User: The target is a DUF2513 domain-containing protein from unclassified Exiguobacterium, and the binder is a nanobody. Residues are numbered sequentially along each chain, not by an antibody scheme.
Target sequence: MRLNHDCVRDALLTLEEINTPFAPTRNFEIQEAPRMTPYSEEEILYTIQTLNSANFIDAKVLRFSGSGYDLIIDSITWDGHQFLDTIRDESVWSETKKRTSRFTSVGLQLISQVASGILVELIKGKI
Starting nanobody: QVQLVESGGGLVQAGGSLRLSCAASGFTVEWSYMAWYRQAPGKEREWVAAITSVDGGTKYADSVKGRFTISRDNAKNTVYLQMNSLKPEDTAVYYCYVSLERMYWGQGTQVTVSA

Co-folded model of the target and the binder:
Amino acid sequence: MRLNHDCVRDALLTLEEINTPFAPTRNFEIQEAPRMTPYSEEEILYTIQTLNSANFIDAKVLRFSGSGYDLIIDSITWDGHQFLDTIRDESVWSETKKRTSRFTSVGLQLISQVASGILVELIKGKI
Amino acid sequence: QVQLVESGGGLVQAGGSLRLSCAASGFTVEWSYMAWYRQAPGKEREWVAAITSVDGGTKYADSVKGRFTISRDNAKNTVYLQMNSLKPEDTAVYYCYVSLERMYWGQGTQVTVSA
């Protein structure tokens, strides 16, 4: 399955809004969140798994009999917060997608590096 | 500042067609994930269609698949919803949506489909 980068950003924005240190975010909470409505259940699950593999969130998939599952999302990690803060600005995010759109698939680490470079250019007044 | 302005709603007979437009300002439609939602009287707002920024891929709710088409015109910074084979069940206020640092909504445009 191909990663939807808009789903990645919306998932992190959603988790920032709803996740707390007192209780994990469950699958129904992320799946039914307003920002997440345009994405399929499969895309959201894949996005959460990918964010976890990149160490941007701390999450688990719990598997049950009968094809049931749940998500246990404990936190956004330190690296996840830095990534989100880098891509939060619309100018940074739009330019990052523009520069990476020529490629069929771009991993989160490359997205992060490109976004950081663009943010630095903005701070220095070069763009 | 971000603005979304819908237009093109109206009254149409079942089986008819309408084209909705969403003129956007304050951000670039080409690089944004945009969607249409609708809200019928007494019901919750529901997702209808979305268009991705990366490859221009489109997605549709099952209730409209095959009848509705979302598209965009990057030069006009505008997103469209072509609605064909309209049914009375499609009667709703239709909202344009974008998720940026926050969720932005248009004012809505009324679509009424008579039997």
């Amino acid at each position: 399955m191909r990663l939807n980068h808009d789903c990645v950003r919306d998932a992190l924005l959603t988790l920032e809004e709803i996740n707390t240190p007192f209780a994990p975010t469950r699958n129904f909470e992320i799946q039914e969140a307003p920002r997440m409505t345009p994405y399929s259940e499969e895309e959201i699950l894949y996005t959460i798994q990918t964010l976890n593999s990149a160490n941007f969130i701390d999450a688990k998939v719990l598997r049950f009999s009968g094809s049931g599952y749940d998500l246990i999302i404990d936190s956004i990690t330190w690296d996840g917060h830095q990534f989100l803060d880098t891509i939060r600005d619309e100018s940074v995010w739009s330019e990052t997608k523009k520069r990476t759109s020529r490629f069929t698939s771009v991993g989160l680490q490359l997205i992060s590096q490109v976004a950081s470079g663009i943010l630095v250019e903005l701070i220095k007044g070069k763009i | 500042q971000v603005q979304l302005v819908e237009s093109g709603g109206g009254l149409v007979q079942a089986g008819g067609s309408l084209r909705l437009s969403c003129a956007a300002s304050g951000f670039t439609v080409e690089w944004s994930y945009m969607a249409w939602y609708r809200q019928a009287p007494g019901k919750e707002r529901e997702w209808v269609a979305a268009i991705t920024s990366v490859d221009g891929g489109t997605k549709y709710a099952d209730s409209v698949k095959g009848r509705f088409t979302i598209s965009r015109d990057n030069a006009k910074n505008t997103v469209y919803l072509q609605m064909n084979s309209l049914k009375p069940e499609d009667t709703a206020v239709y909202y344009c949506y974008v998720s940026l640092e926050r969720m932005y909504w248009g004012q809505g445009t009324q679509v009424t489909v008579s039997a």

Model: Everything here, structures and binding effects alike, is computed; none of these nanobodies has been made or tested.

User: The first mutant combines Tyr33Val in CDR1 with Arg102Lys in CDR3. Tyr33 packs against the target's Asp6, Pro38 and Tyr39, while Arg102 only grazes the target's Arg35. Does the pair make this a weaker binder of the target?

Model: No, a much stronger one by prediction, so Val33 and Lys102 carry forward into the parent sequence. Val33 keeps Asp6 and Pro38 but gives up Tyr39. Nearby, the binder's Ala50 now packs on Pro38, while its Tyr37 loses Thr37. A small nonpolar side chain may simply suit Pro38 better, though the two mutations aren't separated.

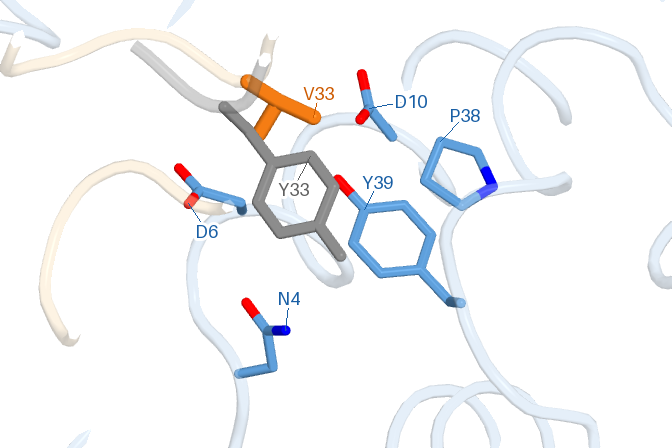
Tyr33Val near target residues Asp6, Pro38 and Tyr39, with the old side chain in gray, the new one in orange and the target in blue. The close-ups each come from a single predicted structure, whose polar contacts are dashed; a bond that most other predictions lack is treated as absent in the text.

User: Next come Ser99Asp and Leu100Ile, neighbours in CDR3. Ser99 hydrogen-bonds to the target's Asp10 and Arg35. Leu100 packs on Glu90, and its backbone hydrogen-bonds to Arg35. Would swapping the parent sequence for this mutant improve the predicted binding?

Model: No, it's a large predicted setback, and the parent sequence stays. The model no longer places the binder reliably, so there are no new contacts to interpret. One plausible problem is charge: Asp99 would bring a negative group towards the target's Asp10.

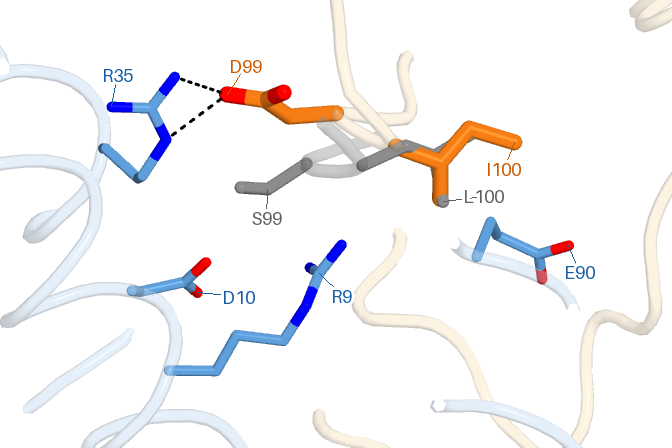
Ser99Asp and Leu100Ile beside target residues Asp10, Arg35 and Glu90.

User: What consequence do Tyr97Glu and Leu100Phe, both in CDR3, have for binding? Tyr97 makes only slight contact with the target's Pro34 and Arg35; Leu100 has the Glu90 packing and Arg35 backbone bond just described.

Model: Binding is predicted to become much weaker, so neither mutation is kept. Again the model finds no dependable placement. Without one, the contacts can't say which mutation does the damage.

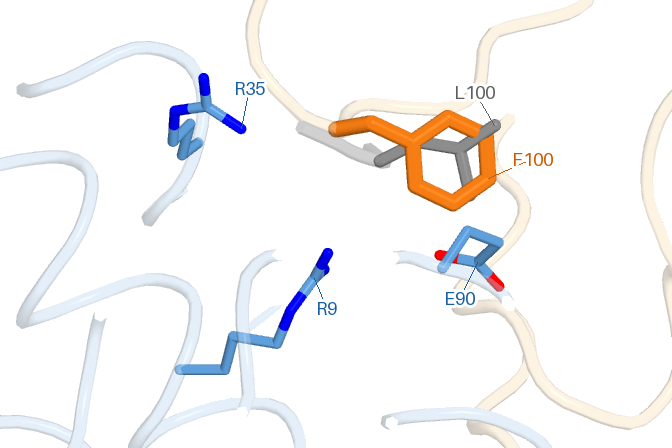
Leu100Phe, laid onto the earlier design's pose, near target residues Arg9, Arg35 and Glu90.

User: Now Ser53Glu in CDR2 with Lys102Gly in CDR3. Ser53 hydrogen-bonds to the target's Asp6 through both backbone and side chain, and its side chain also reaches Lys97. Lys102 barely meets Arg35. Does this mutant make the association less stable?

Model: Yes, less stable in the predictions, and the parent sequence is unchanged. Glu53 keeps only the backbone bond to Asp6, Gly102 still just brushes Arg35, and the binder's Tyr37 packs on Thr37 again. The likely trouble is a negative side chain placed near the negative Asp6.

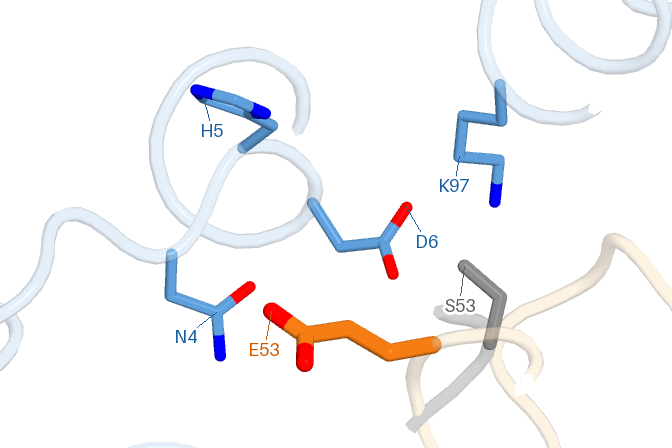
Ser53Glu near target residues Asp6 and Lys97.

User: Take Ala50Met in CDR2 and Leu100Asp in CDR3. Ala50 packs on the target's Pro38, and Leu100 sits against Glu90 with its backbone bonded to Arg35. If this mutant were built, would it beat the parent sequence?

Model: Probably not; it is predicted to fall far short, and it is dropped. Yet it gains salt bridges: Asp100 with the target's Arg9, and the binder's Glu101 with Arg88. Met50 still packs on Pro38, and residue 100 keeps its earlier contacts. Against that, Val33 loses Pro38 and Ser99 loses its bond to Arg35. Asp100 also lies against Glu90, a like charge that may offset the gains.

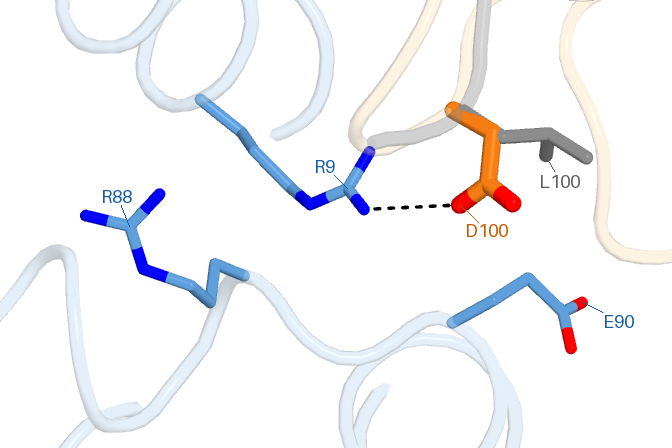
Leu100Asp near target residues Arg9, Arg88 and Glu90.

User: Is it correct to say that Tyr97His with Leu100Phe outperforms the parent sequence? Tyr97 still has its slight contact with Pro34 and Arg35, and Leu100 its place by Glu90 and Arg35.

Model: Incorrect; it is predicted to underperform, so the parent sequence stands. His97 holds no lasting contact, while Phe100 keeps both of Leu100's. Elsewhere, the binder's Glu101 pairs with Arg88 but comes near the like-charged Glu16, and Ser99 loses Asp10. The earlier Glu97 mutant also had Phe100 and fared worse still, so with Phe100 present, His97 is predicted to be less harmful than Glu97.

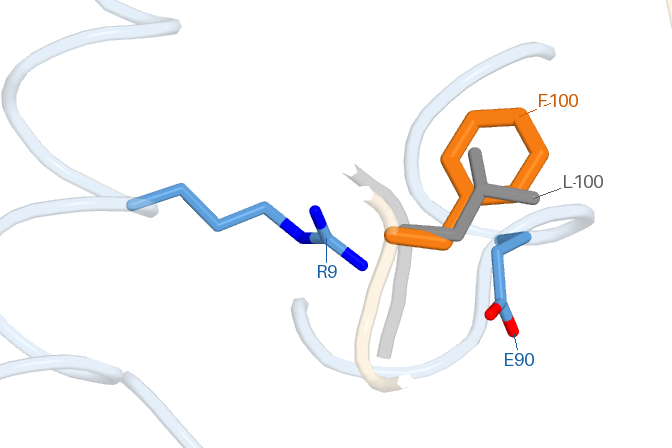
Leu100Phe near target residues Arg9 and Glu90.

User: Next, Ser32Trp in CDR1 and Glu101Ala in CDR3. Ser32 barely reaches the target's Glu90 and Lys97; Glu101 contributes a backbone hydrogen bond to Arg35. Does this mutant bind more weakly?

Model: No, more strongly, according to the predictions. Trp32 and Ala101 join the parent sequence. Trp32 packs across the target's Arg9, Glu90, Trp93 and Ser94, and Ala101's backbone bonds to both Arg35 and Glu90. Val33 also picks up Tyr39. The broad aromatic surface of Trp32 probably helps, although Glu101Ala came along with it.

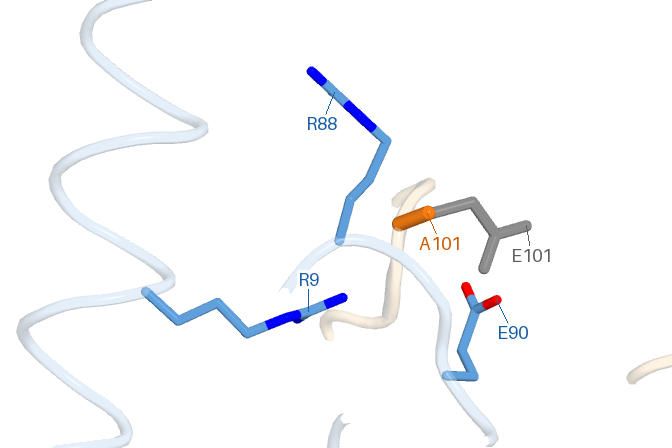
Glu101Ala near target residues Arg9, Arg88 and Glu90.

User: Would Thr52Gln in CDR2 plus Tyr97Ser in CDR3 be an improvement? Thr52 has no lasting contact with the target, and Tyr97 only its slight one with Pro34 and Arg35.

Model: Yes, a predicted improvement, and both mutations are carried forward. Gln52 hydrogen-bonds to the target's Asn4, while Ser97 makes no lasting contact. Gln's longer polar side chain may account for the gain, but the pair was tried only together.

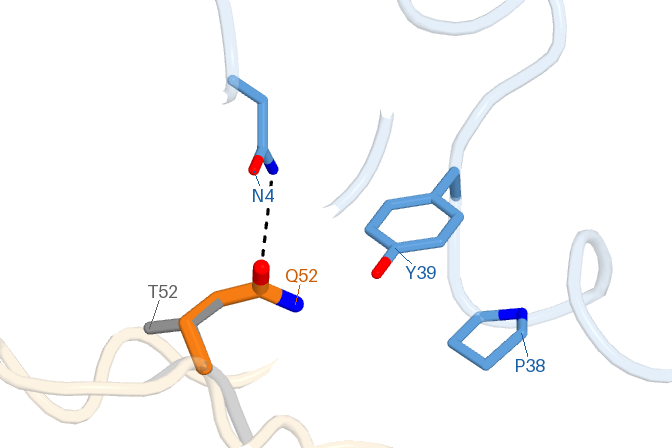
Thr52Gln near target residues Asn4, Pro38 and Tyr39.

User: What do Ser53Phe and Lys102Met do to binding? Ser53's side chain bonds to the target's Asp6 and Lys97; Lys102 lightly touches Arg35 and Glu90.

Model: They are predicted to weaken it greatly, so the parent sequence is kept. The binder shifts on the target, and neither new residue holds a lasting contact. Trp31 loses Ser94, Val33 loses Tyr39 and Tyr37 loses its hydrogen bond to Thr37. Phe53 can't replace the side-chain hydrogen bonds of Ser53, which may be part of the cause.

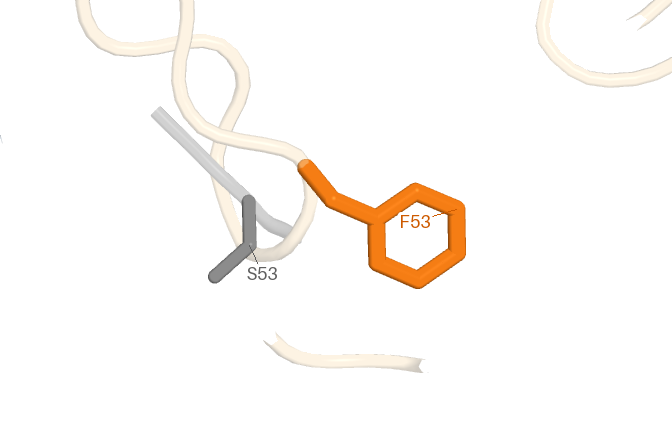
Ser53Phe in its shifted pose, with the old binder laid over it and no target residue close enough to be drawn.

User: Ser99Gly and Leu100Ile are next. Ser99 bonds to the target's Asp10 and Arg35, and Leu100 covers Glu90 with a backbone bond to Arg35. Is the association less stable with this mutant?

Model: Yes, much less stable as modelled, and the mutant is set aside. Ile100 retains both of Leu100's contacts, but Gly99 merely grazes Arg35. Glycine has no side chain with which to make Ser99's hydrogen bonds, a likely contributor to the loss.

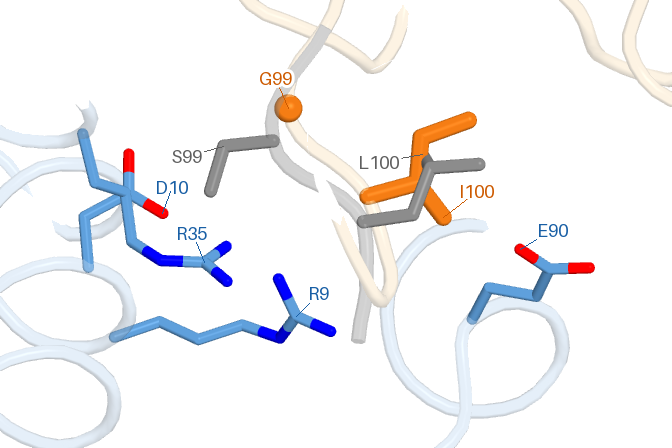
Ser99Gly and Leu100Ile near target residues Asp10, Arg35 and Glu90.

User: Suppose Ser99Asp is paired with Leu100Asp instead, replacing those same contacts with Asp10, Arg35 and Glu90. Would that mutant beat the parent sequence?

Model: Probably not; the prediction puts it far behind, and the parent sequence remains. No trustworthy placement emerges. Two negative side chains facing a region that includes Asp10 and Glu90 could well repel it.

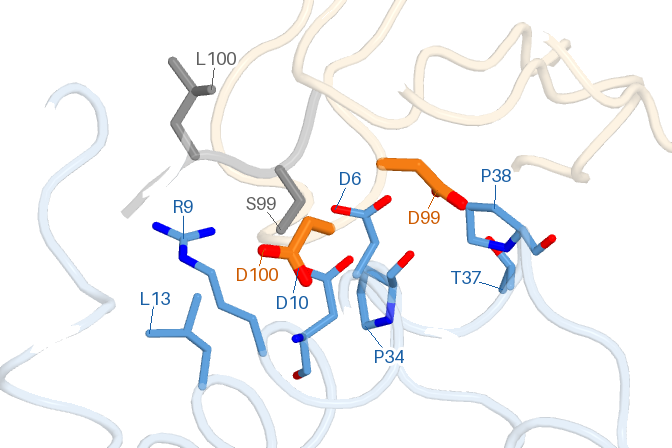
Ser99Asp and Leu100Asp, laid onto the earlier design's pose, near target residues Asp10, Arg9 and Pro34.

User: Does the mutant with Ala50Leu and Gln52Trp, both in CDR2, outperform the parent sequence? Ala50 packs on the target's Pro38, and Gln52 hydrogen-bonds to Asn4.

Model: It doesn't; it is predicted to do far worse, and neither mutation is adopted. The model can't settle on a placement. Both new side chains are bulkier, and there may not be room for them.

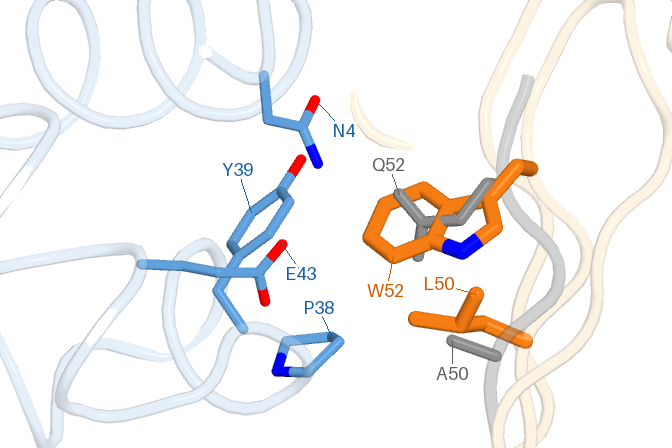
Ala50Leu and Gln52Trp near target residues Asn4, Pro38 and Tyr39.

User: Staying in CDR2, consider Ser53Lys with Val54Asp. Ser53 bonds to the target's Asp6 and Lys97, and Val54 packs on Ser101. Does this make a weaker binder?

Model: Yes, weaker by prediction, so the parent sequence holds. Lys53 packs against the target's Lys97 and no longer bonds to Asp6; Asp54 has no lasting contact. Two positive side chains side by side are probably unfavourable.

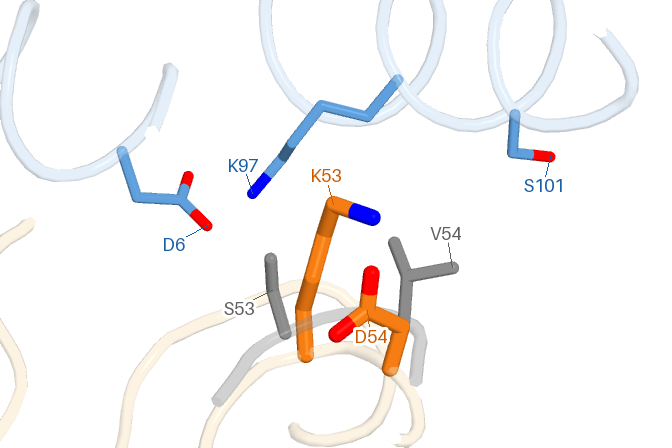
Ser53Lys and Val54Asp near target residues Asp6, Lys97 and Ser101.

User: Would Ala35Lys in CDR1 and Ala101Arg in CDR3 improve matters? The binder's Ala35 barely meets the target's Pro38, and Ala101's backbone bonds to Arg35 and Glu90.

Model: No, a large setback is predicted, and both are rejected. On paper the contacts look richer: Lys35 packs on Pro38 and its side chain bonds to the backbone of the target's Arg35, while Arg101 forms a salt bridge with Glu90 and packs on Arg88. The losses are Ala101's backbone bond to Arg35 and Val33's contact with Tyr39. These changes don't clearly explain so large a drop.

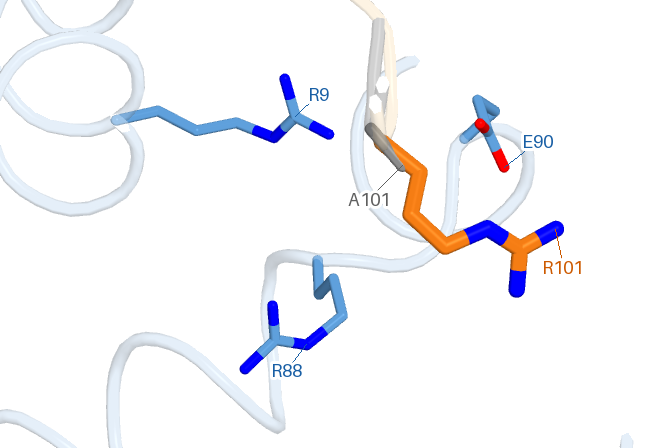
Ala101Arg near target residues Arg9, Arg88 and Glu90.

User: What consequence does Val54Ile, in CDR2, have when combined with Leu100Tyr, in CDR3? Val54 packs on the target's Ser101; Leu100 has its usual contacts with Glu90 and Arg35.

Model: Much weaker binding is expected, and the parent sequence is retained. Ile54 and Tyr100 reproduce the contacts of the residues they replace. The losses lie elsewhere: Trp31 from Ser94, Val33 from Tyr39, and Ser53 from Lys97. The larger Tyr100 may disturb its surroundings, but that is only a guess.

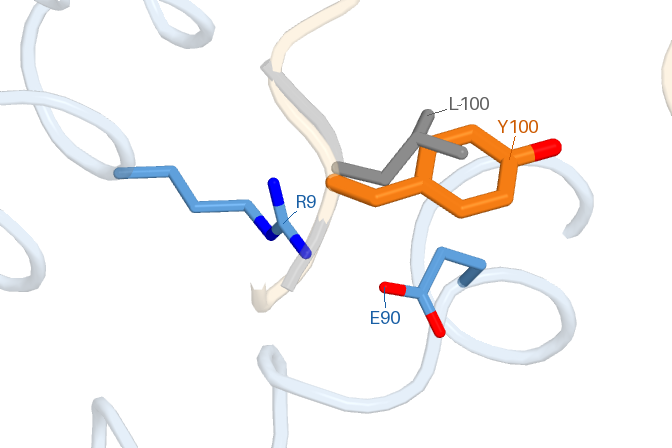
Leu100Tyr, from the mutant with Val54Ile, near target residues Arg9 and Glu90.

User: And Trp31Ser in CDR1 with Leu100Tyr? Trp31 packs on the target's Ser94, Lys97 and Lys98, and Leu100 is placed as before. Is this association less stable?

Model: Yes, far less stable in the predictions, so the parent sequence is unchanged. Ser31 offers only a backbone hydrogen bond to Lys97, while Tyr100 keeps Leu100's contacts. Losing Trp31's large packing surface is a reasonable partial explanation.

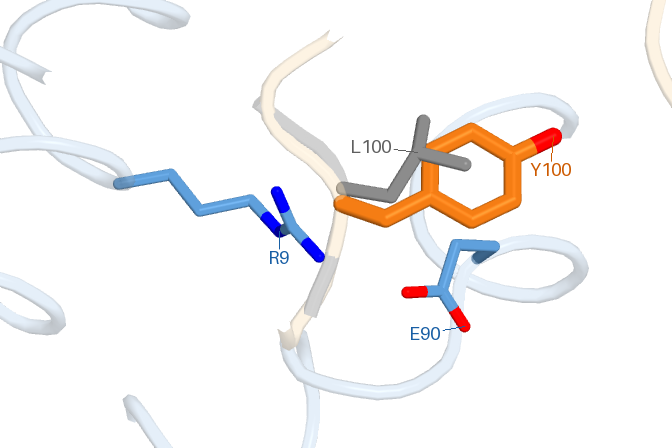
Leu100Tyr, from the mutant with Trp31Ser, near target residues Arg9 and Glu90.

User: Which design comes out best, and what does this target want from a binder?

Model: The best is the parent sequence carrying Tyr33Val, Arg102Lys, Ser32Trp, Glu101Ala, Thr52Gln and Tyr97Ser, predicted to bind far better than the start.
Best design: QVQLVESGGGLVQAGGSLRLSCAASGFTVEWWVMAWYRQAPGKEREWVAAIQSVDGGTKYADSVKGRFTISRDNAKNTVYLQMNSLKPEDTAVYYCSVSLAKMYWGQGTQVTVSA

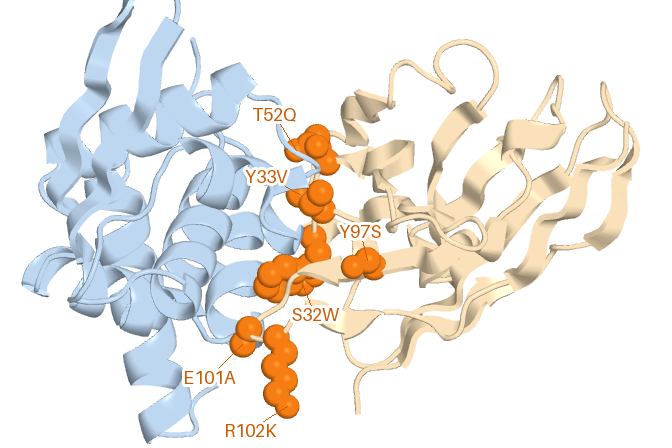
The whole complex, with the target in pale blue, the binder in pale orange and the side chains that differ from the start as orange spheres.

Model: In CDR1, the predictions favor broad aromatics at 31 and 32, lying over the target's 90–98 helical stretch, and a small nonpolar residue at 33 against Pro38. In CDR2, they favor small Ala at 50, since the mutants with Met or Leu there fell; a polar Gln at 52, reaching Asn4; and Ser at 53, bonding to Asp6 and Lys97, where mutants with Glu, Phe or Lys all lost ground. Lys59, never varied, pairs with the target's Glu43.

In CDR3, keep Ser99 for Asp10 and Arg35, and Leu100 beside Glu90. Every mutant altering Leu100, whether to Ile, Phe, Asp or Tyr, fell, even when its listed contacts survived. Positions 97 and 102 touch little, and Ser and Lys serve there; Ala suits 101.

Avoid added negative charge near Asp10 and Glu90, bulk at 50, and trusting a new salt bridge to guarantee a gain. Because every mutant carried two mutations, these lessons about single positions remain tentative.